The target is the ethyl tert-butyl ether degradation protein EthD from Actinomycetes: MYRLTVLYPPPADPDHFREYYVNTHLPLAAKLPGLRAMRYSLDVRAAGGGDSPYFAIFEGDFDSQDAMIAALSSDEGKAVNADVANYATGGAQVIHYAPVAGT

The starting binder is a nanobody: QVQLVESGGGMVQPGGSLRLSCAASGFTFDLYVDSWVRRAPGKGPEWVSTIIGSEGTTYYADSVKGRFTISRDNAKNTLYLQMNSLKPEDTALYYCARRVIGFLRPEPFEYWGQGTQVTVSS

A model of the two together, with the target as the first chain:
Amino acid sequence: MYRLTVLYPPPADPDHFREYYVNTHLPLAAKLPGLRAMRYSLDVRAAGGGDSPYFAIFEGDFDSQDAMIAALSSDEGKAVNADVANYATGGAQVIHYAPVAGT
Amino acid sequence: QVQLVESGGGMVQPGGSLRLSCAASGFTFDLYVDSWVRRAPGKGPEWVSTIIGSEGTTYYADSVKGRFTISRDNAKNTLYLQMNSLKPEDTALYYCARRVIGFLRPEPFEYWGQGTQVTVSS
Repeated sequence: MYRLTVLYPPPADPDHFREYYVNTHLPLAAKLPGLRAMRYSLDVRAAGGGDSPYFAIFEGDFDSQDAMIAALSSDEGKAVNADVANYATGGAQVIHYAPVAGT
Repeated sequence: QVQLVESGGGMVQPGGSLRLSCAASGFTFDLYVDSWVRRAPGKGPEWVSTIIGSEGTTYYADSVKGRFTISRDNAKNTLYLQMNSLKPEDTALYYCARRVIGFLRPEPFEYWGQGTQVTVSS
């Protein structure tokens, strides 16, 4: 299993982000070939009680790194990547990794 | 500067073998898909084979399955196409192509080499 995680710093217009992300962007992301599961939160908080550096988080699971690469290089992946600018005025930070199970 | 350079083409008799190479340089992305595409005289581009990343998931067009093998040497940043049992219909200009995943970047997603000629004839 291989995971793609997107962290979104605070946008200029949080209400627009919430509406657009749920109604337009997530339906596009759901079309990614090989995406096995996805999760998100629009309520990301700092453990120390101060302001969070992130407004939102997305996680997508693939069978492998190659499956993720295939999805992101597809026409659907291009569409998802192109759509981010429509809501993420604070940018987006993209990381990917193979989760390792605890012992 | 990003560059893909093919080599290894030439003339060969039917039933012969060739190995094509594609040297990649100047890329800063670790996520990409590499392909071989060929263009026969008077025809449009025909996809031949694809290899995904460094872990080596591969795909082949039906017309080349069992005869061609795509591979990649990550240490040399070089893509290969081993072509066996060559036929006259394999005659074409062979290009390598790399599709990169550039998160939130306006840069081109797809890069092409200039091609290397393969001619299969008696």

Residues are numbered sequentially along each chain, not by an antibody scheme. All structures and binding effects here are model predictions, so experiments might show something different.

The site combines a helical stretch of EthD with neighboring strands. At the start, the binder's CDR1 rests L31 against target M68, I69 and H96, while CDR2 hydrogen bonds to target D66 through T57. CDR3 lays I101, F103 and L104 across a nonpolar surface that includes target L72, V84 and V94, close to the polar K78 and N81. Each mutant is compared with the parent, the best design so far.

Does G102L+L104F damage predicted binding to the target? It doesn't; binding improves, and this mutant becomes the parent. Binder L102 gains a backbone hydrogen bond to target N81, which glycine only grazed. F104 keeps leucine's contacts and adds packing against target N81 and V94. The larger ring may fill this surface better, though either substitution could be responsible.

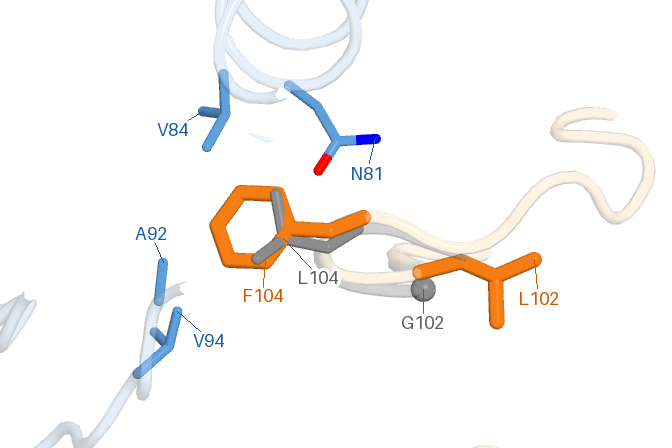
G102L and L104F are shown with target N81, V84, A92 and V94, with old side chains gray, new ones orange and target residues blue. In every panel, a dashed line is a polar contact in that particular model; a bond that most other predictions lack is treated as absent in the text.

If L31F+I52R+F103L were made, would predicted binding suffer? Yes, severely, and the mutant cannot be placed reliably on the target. In the parent, L31 and I52 both touch target I69, while F103 covers target L72 and V94. Reshaping these nonpolar contacts while introducing a charge may be too disruptive.

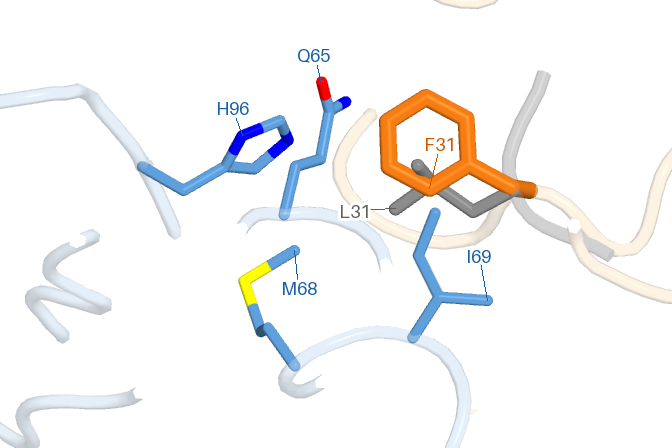
L31F is shown with target Q65, M68, I69 and H96.

Any predicted binding penalty from E55D+F103P+F109N? Yes, a large one, with no dependable binding pose. The binder gives up the rings that meet target L72 and V94 (F103) and target S73 and K78 (F109). Proline also restricts the backbone and could distort CDR3.

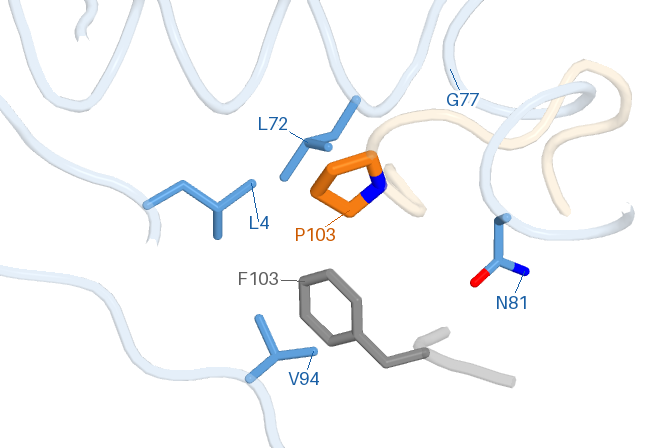
F103P, laid onto the parent's pose, is shown with target L4, L72, N81 and V94.

Does I101L+F109V weaken modelled binding? It does; binding suffers. Binder L101 touches target I69, L72 and S73 just as isoleucine did, but V109 loses the ring's packing against S73 and K78. That loss is a plausible cause, along with a vanished salt bridge between binder R99 and target D75.

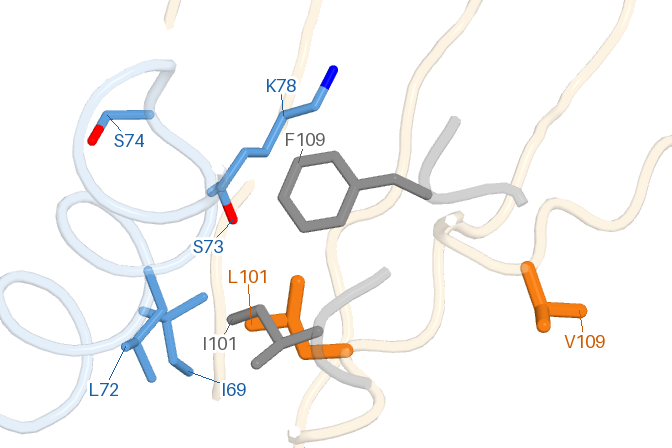
I101L and F109V appear beside target I69, L72, S73 and K78.

If S54E+R99K+I101L were made, would computed binding suffer? Yes, it would. Binder R99 bonded to target S73 and D75, whereas K99 is left near the like charge of target K78, a probable repulsion. E54 trades serine's hydrogen bond to target Q65 for a backbone bond to D66, and L101 keeps the same partners.

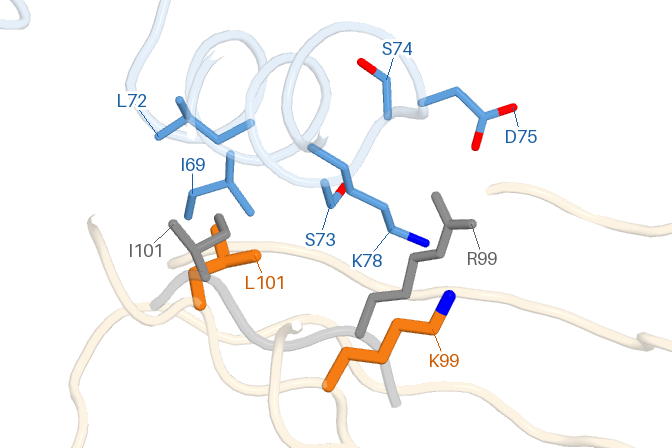
I101L and R99K appear beside target I69, L72, S73, D75 and K78.

Any expected binding penalty from L31I+L102N+F103Y? Yes, a heavy one, and no convincing complex forms. The substitutions add polar groups where the parent's CDR3 meets target L72, N81 and V94, and alter the branching beside target I69. Without a reliable structure, the cause stays open.

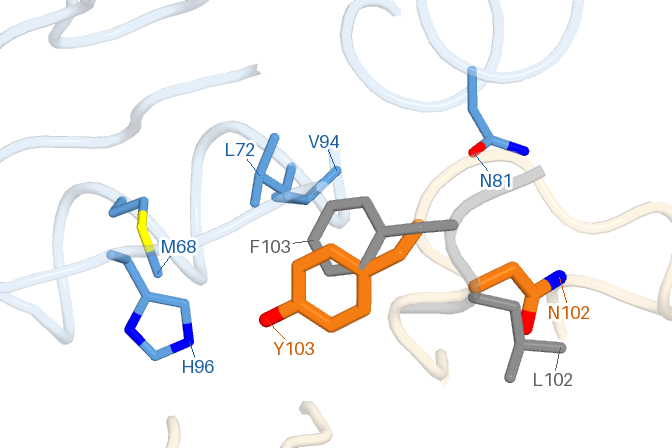
F103Y and L102N are drawn with target L72, N81 and V94.

Does S54R+T57M+F104I damage predicted binding? It does, badly, leaving the binder's placement uncertain. Methionine lacks the hydroxyl with which binder T57 bonds to target D66, arginine replaces a small partner of target Q65, and isoleucine removes the ring lying against target V84 and V94. Any of these could matter.

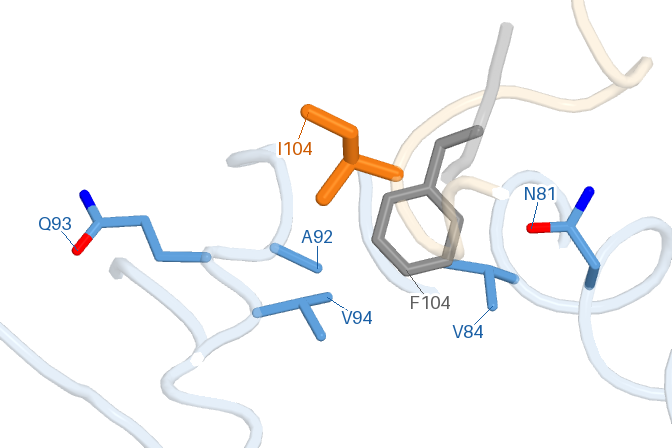
F104I is drawn with target N81, V84, A92 and V94.

If S54E+I101L+F103D were made, would modelled binding suffer? No, it would actually improve, and this mutant becomes the parent. Binder D103 gives up packing on target L72 and V94 to hydrogen bond with N81, while binder L102 takes up contact with L72. E54 makes backbone bonds to target Q65 and D66, and L101 keeps isoleucine's partners. Since S54E+I101L fared worse alongside R99K, aspartate's pairing with the N81 amide is a plausible source of the gain. Meanwhile, binder F109 leaves target K78, and binder R99 loses its salt bridge and sits near that lysine.

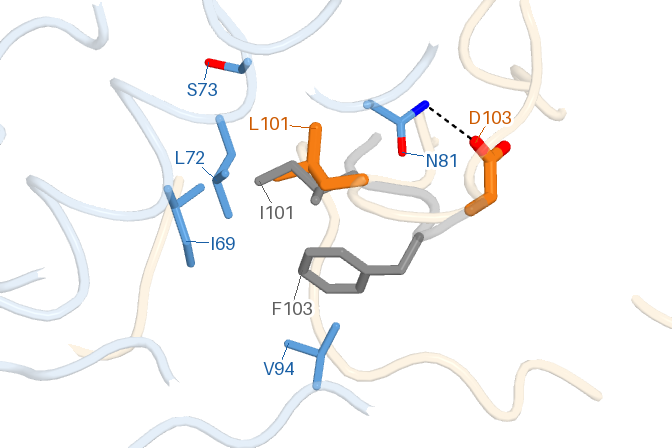
I101L and F103D are shown with target I69, L72, S73, N81 and V94.

Any computed binding penalty from V33I+G56Y? Yes, a large one, with no trustworthy pose. In the parent, V33 only brushes target I69 and S73, and G56 hardly meets target D66. Such faint contacts don't explain the result, though there may be little room for larger residues.

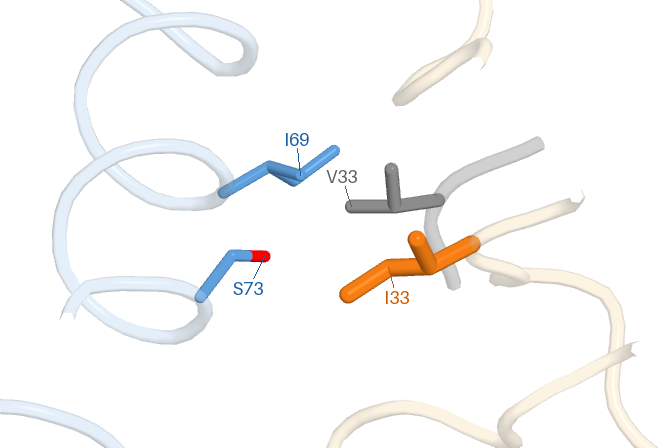
V33I is shown with target I69 and S73.

Does F29Y+R99E+R105G harm predicted binding? It doesn't; binding is about the same, and the parent stays. Binder E99 replaces a like-charge approach to target K78 with a salt bridge. However, G105 loses arginine's backbone bond to target N81, and binder D103 loses its bonds there too, so gains and losses may cancel. Position 29 makes no steady contact either way.

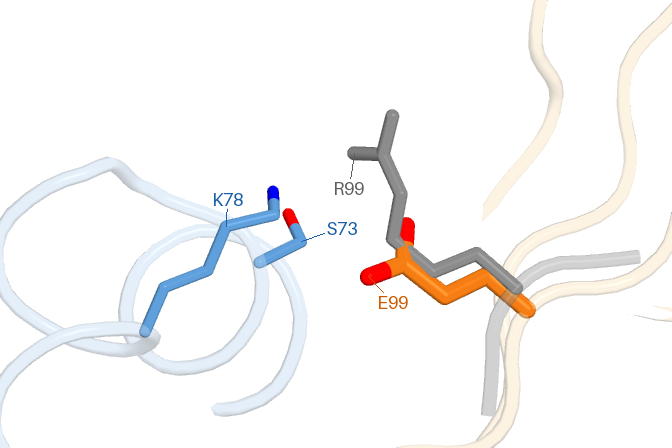
R99E appears beside target S73 and K78.

If D103N+F104N were made, would expected binding suffer? Yes, greatly, and no reliable arrangement emerges. N103 removes the charge from a partner of target N81. N104 offers a small polar amide to target V84, A92 and V94, probably a poor replacement for a hydrophobic ring.

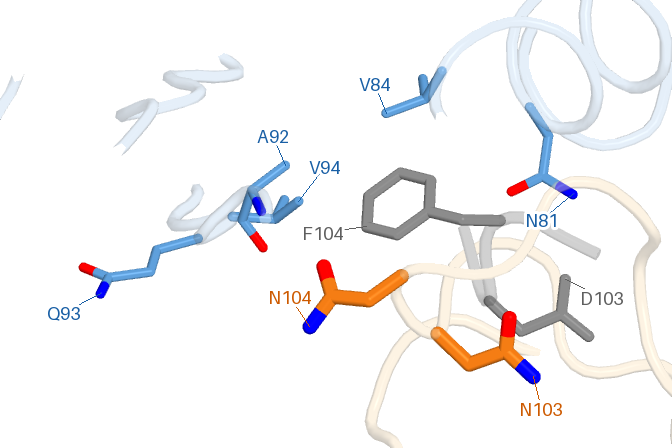
F104N and D103N, laid onto the parent's pose, appear with target N81, V84, A92 and V94.

Any modelled binding penalty from V33M+F104Y? Yes, a steep one, again without a credible pose. Methionine lengthens a side chain at the edge of target I69 and S73, while tyrosine adds a hydroxyl to the ring facing target V84, A92 and V94. Either crowding or burial of that polar group could be responsible.

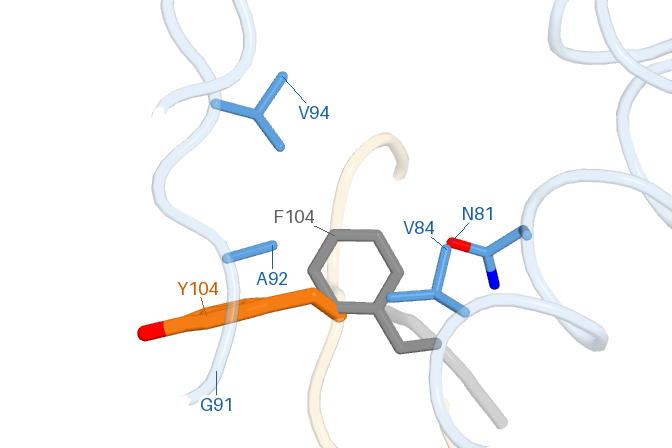
F104Y is drawn with target N81, V84, G91, A92 and V94.

Does D30L+E55R+P108W damage computed binding? It does; binding suffers greatly. Binder L30 loses aspartate's hydrogen bond to target H96. R55 might seem a better match for the acidic target D66, yet it loses glutamate's contacts there, and binder T57's backbone bond goes too. W108 touches target K78 as proline did, so the lost hydrogen bonds are the likelier explanation.

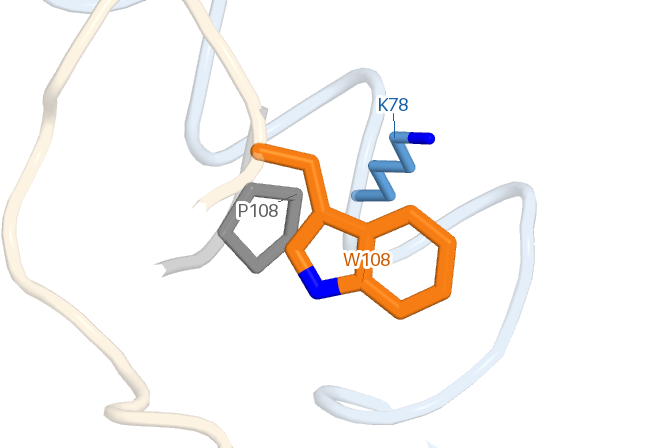
P108W is drawn with target K78.

If F29Y+R99E+F109V were made, would predicted binding suffer? No, it would improve greatly, and this mutant becomes the parent. Binder E99 again forms a salt bridge with target K78, this time with the bonds from binder D103 and R105 to target N81 intact. Positions 29 and 109 have no steady target contact before or after, so F109V no longer has target packing to lose. The charge reversal is the likeliest contributor, although it is not tested alone.

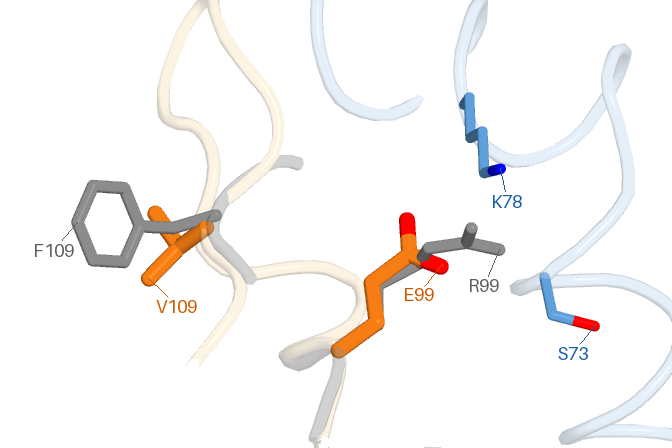
R99E and F109V are shown with target S73 and K78.

Any expected binding penalty from Y29F+L101V+L102G? Yes, a large one. The parent's L102 now nestles against target L4, L72, N81 and V94, a surface that glycine scarcely reaches. The shorter V101 loses target I69, and binder D103 loses a hydrogen bond to N81. With position 29 still making no steady contact, the thinner CDR3 packing probably explains the drop.

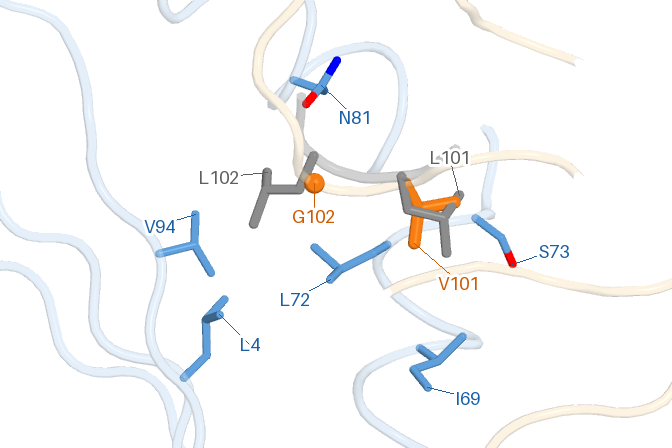
L101V and L102G are shown with target L4, I69, L72, N81 and V94.

Does E54S+D103L+F104L weaken modelled binding? It does, sharply. Binder L103 keeps a backbone bond to target N81 but cannot supply aspartate's side-chain bond. L104 meets the same residues as phenylalanine, perhaps less snugly, and S54 still bonds to target Q65 and D66. Binder L101 also loses contact with target I69.

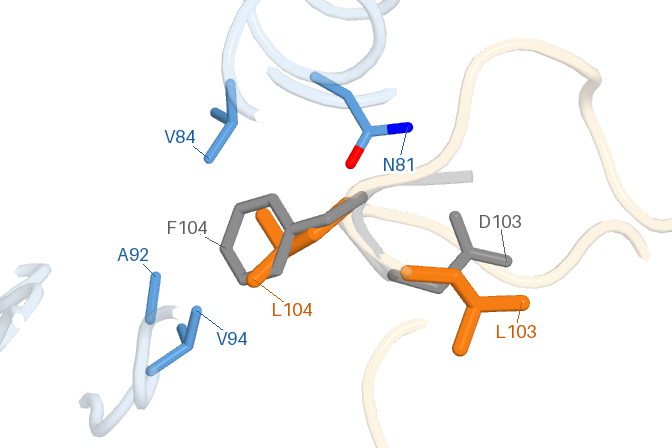
F104L and D103L appear beside target N81, V84, A92 and V94.

If L31D+E54D+G56E were made, would predicted binding suffer? Yes, severely. Binder D31 gains a hydrogen bond to target H96, but neighboring D30 loses its own. D54 lets go of target Q65, and E56 loses glycine's backbone bond to target D66. Extra negative charge near that aspartate may add to the cost.

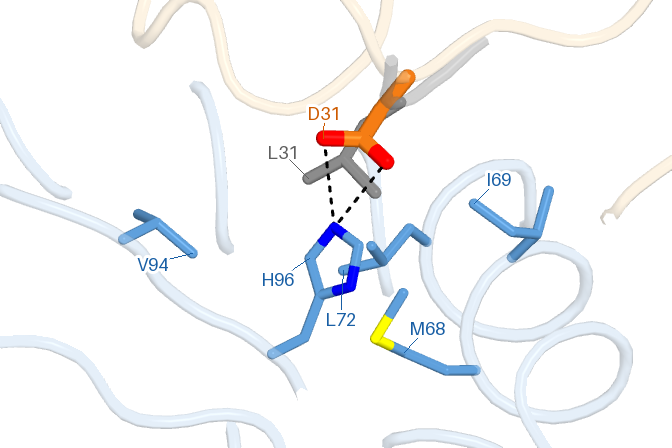
L31D appears beside target M68, I69 and H96.

The best design overall carries F29Y+S54E+R99E+I101L+G102L+F103D+L104F+F109V and is predicted to bind far better than the start, with a confidently modelled interface: QVQLVESGGGMVQPGGSLRLSCAASGFTYDLYVDSWVRRAPGKGPEWVSTIIGEEGTTYYADSVKGRFTISRDNAKNTLYLQMNSLKPEDTALYYCAREVLLDFRPEPVEYWGQGTQVTVSS

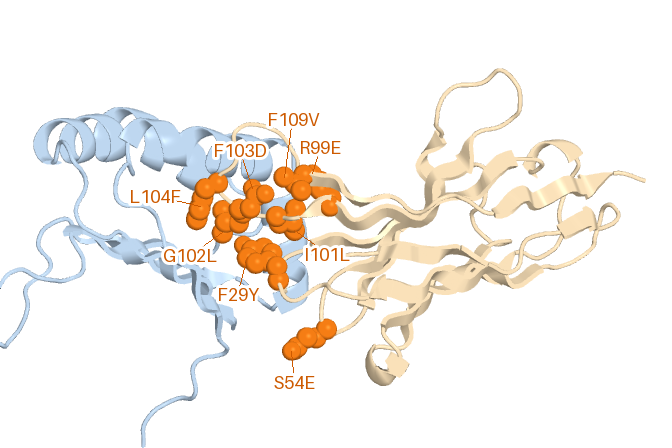
The whole final complex is shown with the target pale blue, the binder pale orange and side chains that differ from the start as orange spheres.

Against EthD, the predictions favor a CDR3 that combines hydrophobic packing with well-placed polar groups. Binder L101 and L102 cover the surface around target I69, L72 and L4, while F104 offers an unsubstituted aromatic ring to V84, A92 and V94. Acidic side chains suit binder positions 99, opposite target K78, and 103, opposite target N81, with backbone bonds from binder 103 to 105 also holding that asparagine. Elsewhere, the favored design keeps D30 and L31 on target H96, I52 on target I69, and residues 54 to 57, including a glycine and a threonine hydroxyl, bonded around target D66.

The cautions are inferences, since the substitutions come in groups. The predictions argue against enlarging binder V33 or G56, shrinking L101 or L102, replacing F104 with an aliphatic or polar residue, and pursuing a charge match at the expense of the hydrogen bonds to target D66 and N81.